Side-chain swaps in a minibinder against a Persicobacter transposase domain

The target, a Transposase IS200-like domain-containing protein from Persicobacter, posed a problem of mixed chemistry. Its site spread across strands, helices and loops, with aromatic and aliphatic side chains lying among histidines and charged groups. A partner had to cover the greasy patches without stranding the polar atoms beside them.

Target sequence: MGNRVSGVETLTTTMNDKFQNKYRISSPRLKNWDYGRAGAYFITICCHHHRHFFGEVRDSKMYLSTIGQIAQEEWLRTFEMRTDMNLSNDIFIVMPNHFHALISIGENIHNQFPNWEGNQPGSQSNNLPAIIRGFKGAVTSRARKIREDFRWQSRYYDNVVWDPQAFQRIYQYILNNPSKWWTDRFNRKG

The starting binder, 65 residues forming two helices: MKTEKEKKEEIIDKLFEILSKFKKIINKKIYELEKKGGNGEEIKFLKKILNIFMEIHFELEYELQ

Predicted complex (target, then binder):
Amino acid sequence: MGNRVSGVETLTTTMNDKFQNKYRISSPRLKNWDYGRAGAYFITICCHHHRHFFGEVRDSKMYLSTIGQIAQEEWLRTFEMRTDMNLSNDIFIVMPNHFHALISIGENIHNQFPNWEGNQPGSQSNNLPAIIRGFKGAVTSRARKIREDFRWQSRYYDNVVWDPQAFQRIYQYILNNPSKWWTDRFNRKG
Amino acid sequence: MKTEKEKKEEIIDKLFEILSKFKKIINKKIYELEKKGGNGEEIKFLKKILNIFMEIHFELEYELQ
Repeated sequence: MGNRVSGVETLTTTMNDKFQNKYRISSPRLKNWDYGRAGAYFITICCHHHRHFFGEVRDSKMYLSTIGQIAQEEWLRTFEMRTDMNLSNDIFIVMPNHFHALISIGENIHNQFPNWEGNQPGSQSNNLPAIIRGFKGAVTSRARKIREDFRWQSRYYDNVVWDPQAFQRIYQYILNNPSKWWTDRFNRKG
Repeated sequence: MKTEKEKKEEIIDKLFEILSKFKKIINKKIYELEKKGGNGEEIKFLKKILNIFMEIHFELEYELQ
């Protein structure tokens, strides 16, 4: 039952949100698909205006600023804090102006049974958006003590990872990210 | 009053949003097909399209460096 459901209902959710804003739709009959479902997720979170708050790349190696070190620490802390979500920190990277992670949510008490029957969005605090929101907030709080103008871009981008080849491709992309900073496209296309 | 760099970044950010919307549409279709069963070739094609979109995302990201 719950294991077959993925987080791919985003478009339906977006359309339902528009209807709920313009029409009085009863929530008990609506399905809520959230990113608390078991699966692998590739995320990208950028700094505001793509500013290089997290450090720099030199000689194909990433050198973290103090704020970049905070981002690394807070990502790792996420996995220490959210022990009931069966998370796996598959790989992540802090780059000068953005953050990437490949994170897996396994089966857990919050996603084994559908909770959409609509009385509430069941996993508001136990889903990918909540993880990202907590991470961004913790980094912002610490970073602004060093640089008052630190800011994330408001939106983040995610991809549901459907198969092992895609997972491996993303894993290699993150792993090789510093060495590909400033490289020309010829090296990547072969 | 925007610089050329700021204009480029805005275009790329809009392209990220557009790609995100297309990925969500495709993810929903894959889910629907998986629930029905027996749609392996269509699902395989849709996953291939998602991989193409992921590569476009990577290329756009390099433009923000």

No experiments were involved, and all structures and binding outcomes were computed predictions. Each mutant was built on the running best and compared with it, and every swap was in the binder.

1. Q65N shortened the binder's last residue, which had only grazed target W181 and W182. In this binder, the swap was predicted to reduce binding. The mutant could not be placed reliably on the target, and such faint original contacts did not explain the loss.

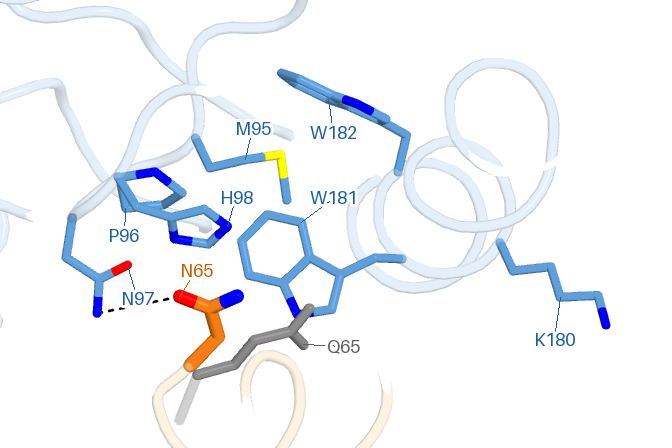
Q65N near target N97, W181 and W182, with the old side chain gray, the new one orange and target residues blue. The close-ups each come from a single predicted structure, whose polar contacts are dashed; the text follows the consensus of the predictions, so the two can differ.

2. I25F+N27M+E59L changed both helices. I25 had no lasting target contact, N27 lay against target V160 and W162 and hydrogen-bonded to the latter, and E59 formed a salt bridge with target R188. Put simply, the mutant was predicted to stick far less tightly. No dependable pose emerged. Losing the polar pairings may have mattered, but no single swap could be blamed.

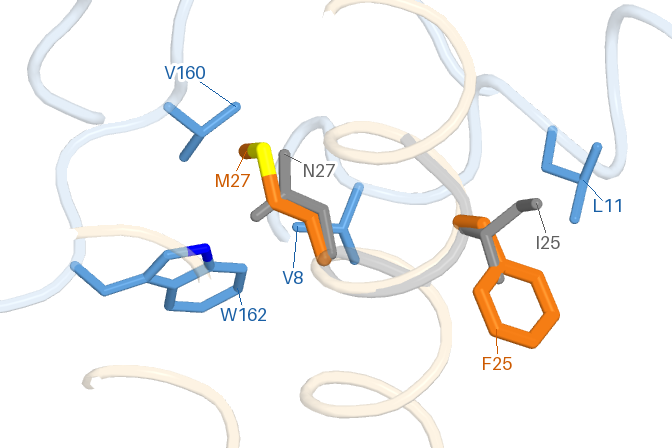
N27M and I25F laid onto the earlier design's pose, with target V8, L11, V160 and W162.

3. K24P replaced a helix 1 lysine that brushed target Y35. With it introduced, the computed verdict was severe impairment. The binding arrangement was uncertain. Proline lacks a backbone NH and restricts the chain, so it may have distorted the helix in a way this particular sequence could not accommodate.

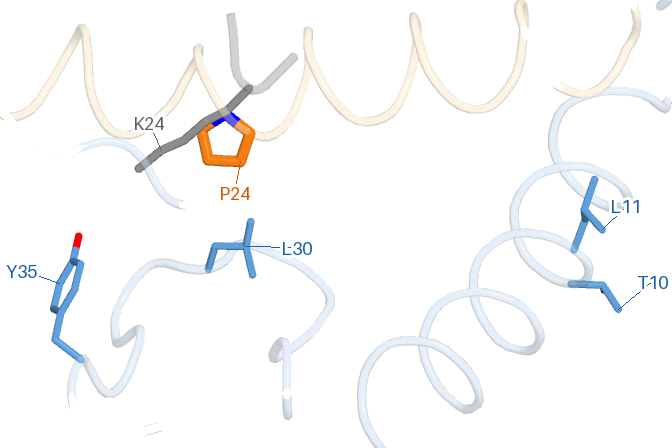
K24P with target T10, L11, L30 and Y35.

4. D13E lengthened a helix 1 aspartate that rested on target H50 and hydrogen-bonded to it and to target Q153. Here the swap reduced predicted binding. E13 only skimmed target H50, Q153 and Y157, and the binder shifted. Binder H57 gained packing on target Y157, while K23 lost its packing on target N159, as did F58 on target R169. With the charge unchanged, the extra methylene probably carried the carboxylate out of bonding position.

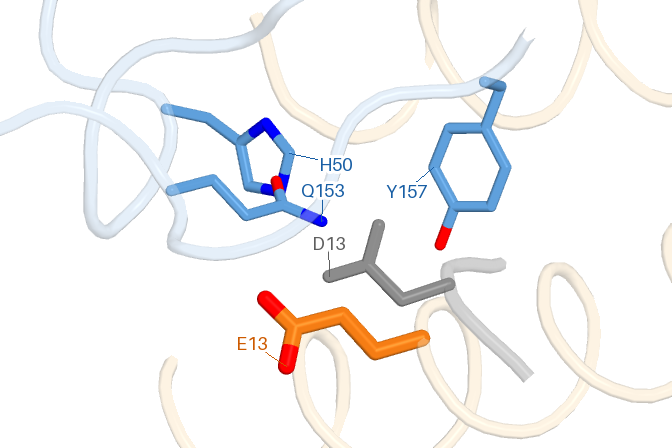
D13E beside target H50, Q153 and Y157.

5. K47S trimmed a helix 2 lysine that lay against target W162. In short, the binder was expected to hold on much less tightly. Its position could not be established with confidence. Lysine's long hydrocarbon stem can cover an indole ring, which serine was presumably too short to do.

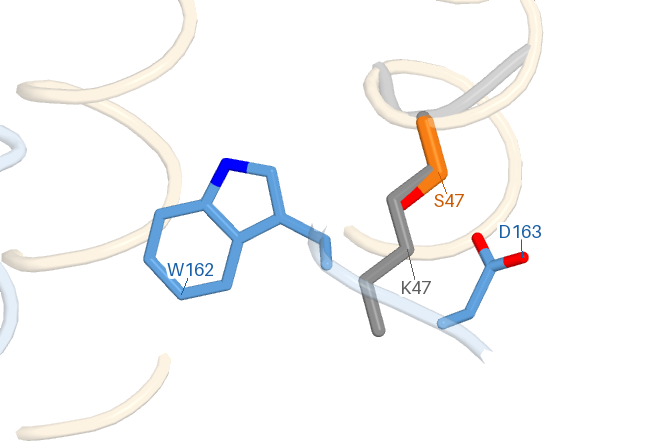
K47S superimposed on the earlier design's pose, near target W162 and D163.

6. E9Q neutralized a helix 1 glutamate that leaned on target H50. The predicted verdict on this swap was a large impairment. No trustworthy pose was found. Since the two side chains are nearly the same size, the result suggested a role for the negative charge, although the packing contact alone did not explain so large an effect.

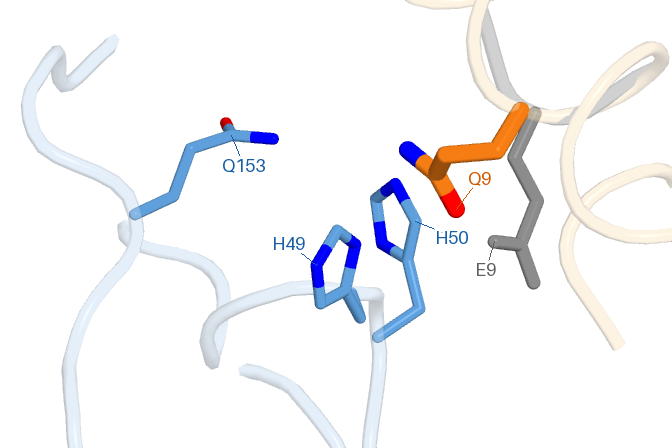
E9Q laid onto the earlier design's pose, near target H49, H50 and Q153.

7. D13K+K23R+E59K reversed two charges and enlarged a basic residue. D13 had hydrogen-bonded to target H50 and Q153, K23 had packed against and hydrogen-bonded to target N159, and E59 had paired with target R188. In this binder, the set sharply reduced modelled binding. New contacts could not be assigned reliably. Lost bonds at position 13 and repulsion at position 59 were both plausible, but neither was isolated.

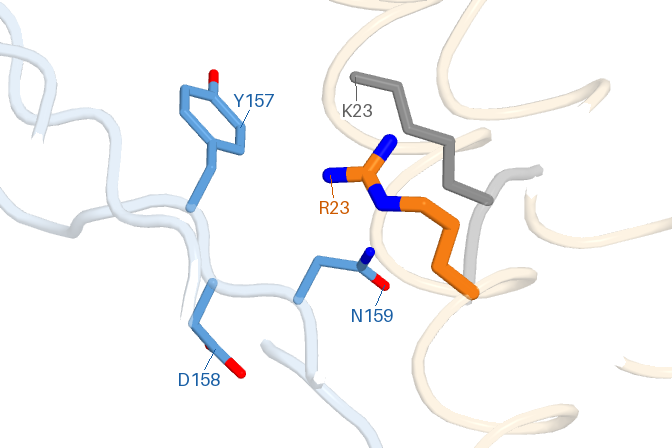
K23R with target Y157, D158 and N159.

8. L64K put a charge at the end of helix 2, where leucine touched target H50 and its backbone hydrogen-bonded to target N97. Put simply, the mutant was predicted to stick less tightly, and the starting design remained the running best. K64 still met H50, but the backbone bond was absent, suggesting that leucine seated the helix end better.

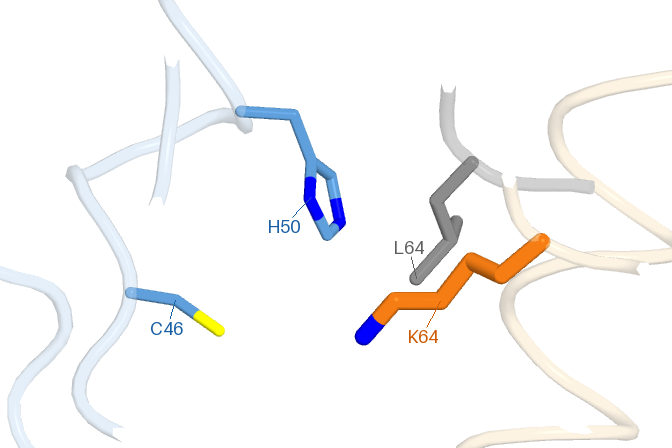
L64K near target C46 and H50.

9. F58M exchanged a ring for a flexible thioether chain in helix 2, where F58 had pressed against target F42, R169 and Y173. With it introduced, the computed verdict was a large improvement, and the mutant became the running best. M58 kept F42 and Y173 and reached target I170 in place of R169. The pose shifted, and binder H57 came against target Y157. Methionine probably adapted to this hydrophobic patch better than the rigid ring had.

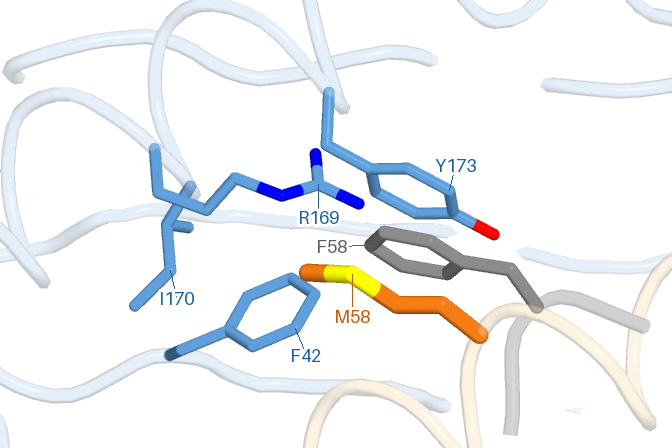
F58M among target F42, R169, I170 and Y173.

10. M54L altered the residue one helical turn earlier, which by then sat against target F42 and I170. In this binder, the swap boosted predicted binding and was carried forward. L54 kept the same partners, while binder M58 traded target F42 for R169. Leucine may have filled the space with less loss of side-chain freedom, though the contacts did little to explain the gain.

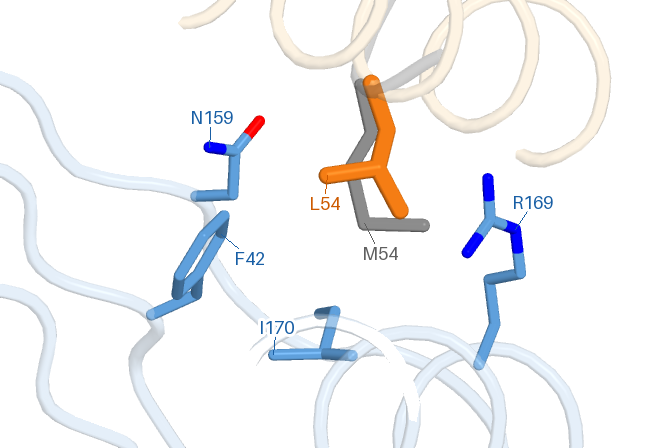
M54L with target F42, N159, R169 and I170.

11. E17D+K24P+K28Q reworked helix 1. E17 had packed against target R155 in a salt bridge, K24 had grazed target Y35, and K28 had no stable target partner. In short, the mutant was expected to stick more tightly, and all three swaps entered the running best. D17 hydrogen-bonded to target Y157. P24 nestled against target N32 and Y35 and made a backbone-to-backbone hydrogen bond with target W33. Q28 lay along target K31, N32 and W33 and hydrogen-bonded to target R37. Binder N27 also reached W33, while packing was lost between S20 and target Y157, K23 and target N159, and M58 and target R169. Closer engagement of the W33 loop probably outweighed those losses. K24P alone had fared badly in mutant 3, so its effect apparently depended on the accompanying swaps, the changes in helix 2, or both.

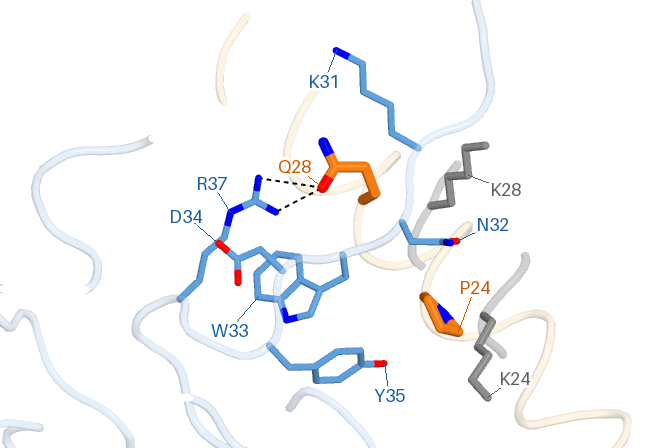
K28Q and K24P beside target K31, N32, W33, Y35 and R37.

12. M58P placed proline in helix 2, where methionine contacted target I170 and Y173. The modelled verdict was severe impairment. No reliable complex was obtained. Proline likely disturbed the helix and also lacked the reach to cover the patch.

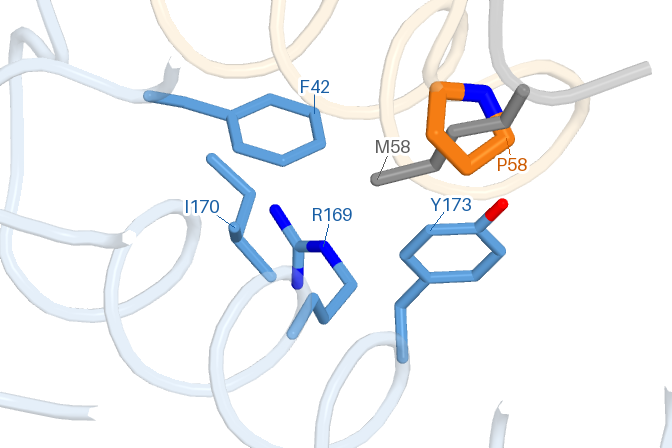
M58P with target F42, R169, I170 and Y173.

13. N51L replaced a helix 2 asparagine in marginal contact with target A166 and R169. In this binder, the swap left predicted binding about the same and was not kept. L51 settled against A166, and binder M58 regained target R169. The added packing may have been too peripheral to matter.

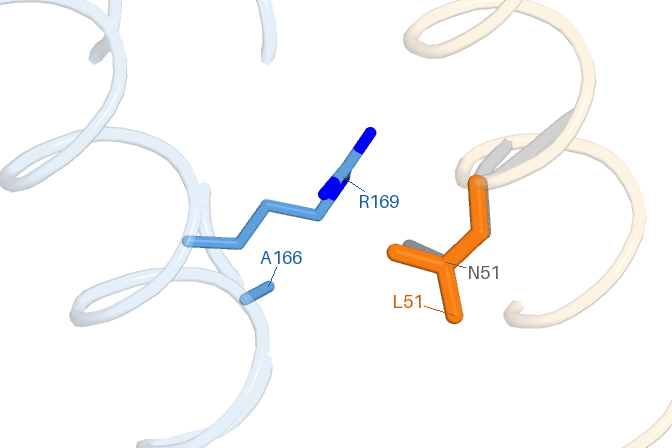
N51L next to target A166 and R169.

14. Y62E substituted an acid for a helix 2 tyrosine that rested on target K180. Put simply, the mutant was predicted to stick much as before, and the running best stood. E62 had no persistent target contact, despite the opposite charge on K180. The tyrosine's packing therefore seemed to contribute little.

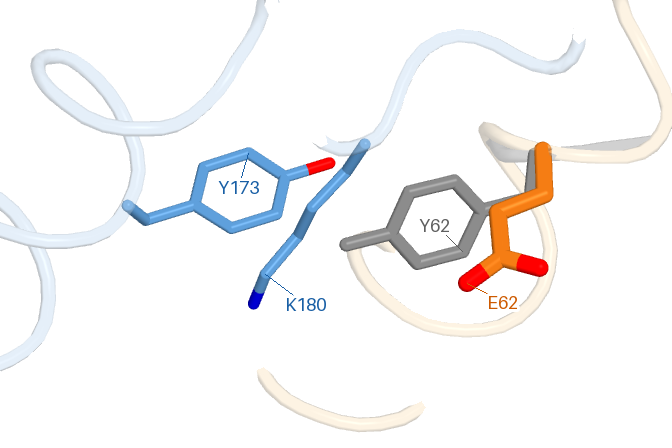
Y62E near target Y173 and K180.

15. M58V set a short, branched side chain where methionine met target I170 and Y173. With it introduced, the computed verdict was a large impairment. The binder moved, and V58 touched target Y173 and W182 but not I170. D13 gained packing on target H50, Y62 lost target K180, and Q65 lost its packing on target W181 and its bond to the W182 backbone. Taken with phenylalanine and proline, valine suggested that this position needed length and flexibility as well as hydrophobicity.

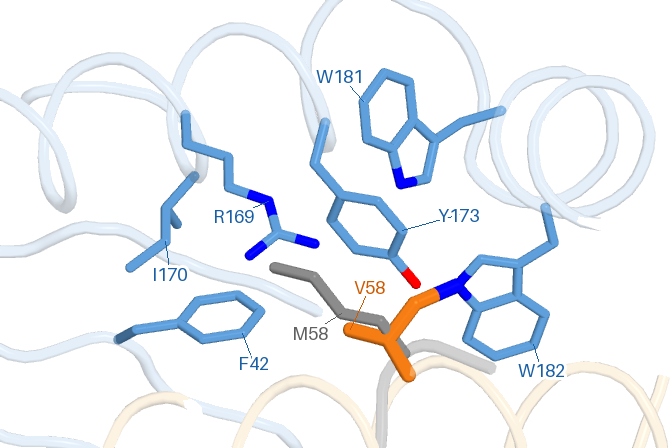
M58V among target F42, I170, Y173, W181 and W182.

16. N27M+I30M+Q65M introduced three methionines. N27 had contacted target W33, V160 and W162, hydrogen-bonding to W162, on which I30 also rested. Q65 had packed against target W181 and W182, with hydrogen bonds to the W182 backbone and, through its own backbone, to target H52. In this binder, the set greatly reduced predicted binding. M27 kept W33 and W162 without the hydrogen bond, and M30 kept W162. M65 lay against target N177, K180 and W181, its backbone bonding to target R188. In the shifted pose, L50 met target W162, L54 met target N159, and N51 bonded to target D163. However, P24 lost target Y35 and its backbone bond to W33, and Q28 lost its bond to target R37. The new contacts apparently could not replace the old polar ones, though the swaps' separate effects were unresolved.

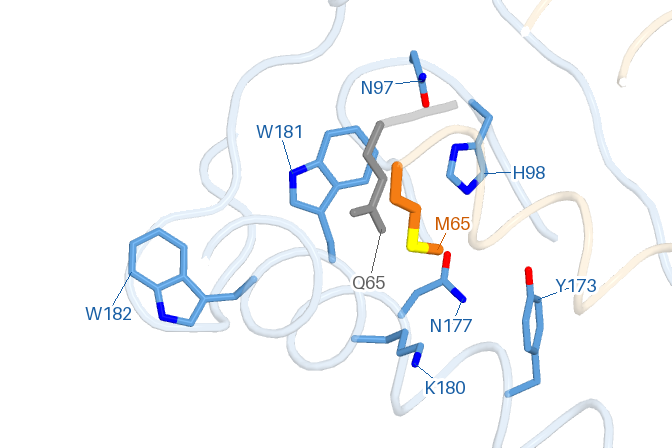
Q65M with target N177, K180, W181 and W182.

17. Q28E charged a helix 1 glutamine that lay along target K31, N32 and W33 and hydrogen-bonded to target R37. In short, the binder was expected to hold about as tightly as before, and the swap was not retained. E28 preserved the packing and formed a salt bridge with R37, while binder M58 picked up target R169. The cost of stripping water from the carboxylate may have offset the attraction.

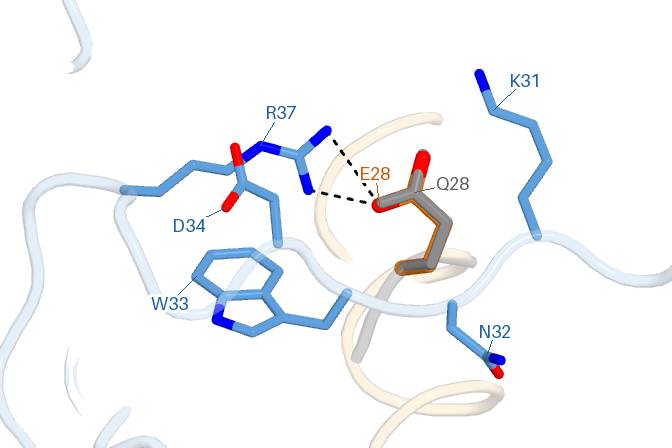
Q28E beside target K31, N32, W33 and R37.

The overall best was mutant 11, carrying E17D+K24P+K28Q+M54L+F58M relative to the start. Its predicted binding was far better than that of the starting design, and its interface was modelled with confidence.

Final sequence: MKTEKEKKEEIIDKLFDILSKFKPIINQKIYELEKKGGNGEEIKFLKKILNIFLEIHMELEYELQ

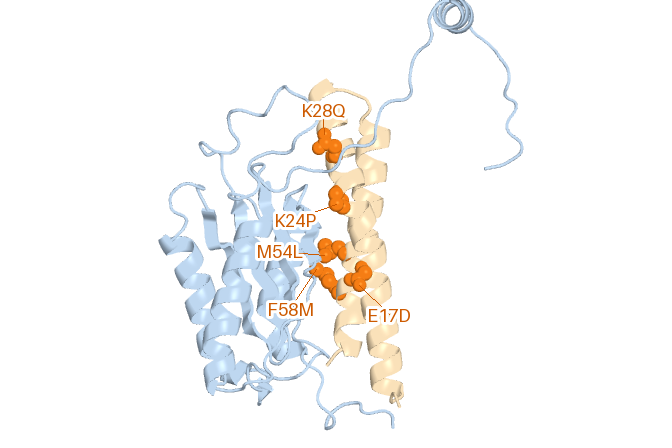
The whole final complex, with the target pale blue, the binder pale orange and side chains that differ from the start as orange spheres.

On helix 2, the predictions favored well-fitted aliphatic side chains over target F42, I170 and Y173. These were leucine at binder position 54 and especially methionine at 58, where phenylalanine, valine and proline all fared far worse. Nearby, H57 lay on target T44 and Y157, E55 paired with target R169, and E61 hydrogen-bonded to target H98, H100 and Y173, although these binder residues were never varied.

On helix 1, the predictions favored the acids E9 and D13 facing target H50, with aspartate's shorter reach preferred at 13. D17, P24 and Q28 were favored as a group, the first bonding to target Y157 and the others engaging the target's W33 loop, where glutamate served about equally at 28. They also favored keeping the long K47 against target W162, and L64 and Q65 at the binder's end. Support for the hydrogen-bonding N27 came only from combined swaps.

Extra hydrophobicity at binder position 51 and an acid at 62 brought no predicted gain. The predictions argued against replacing several polar contacts with greasy side chains, against reversing the interface acids together, and against placing proline in a helix without checking it in its exact sequence context.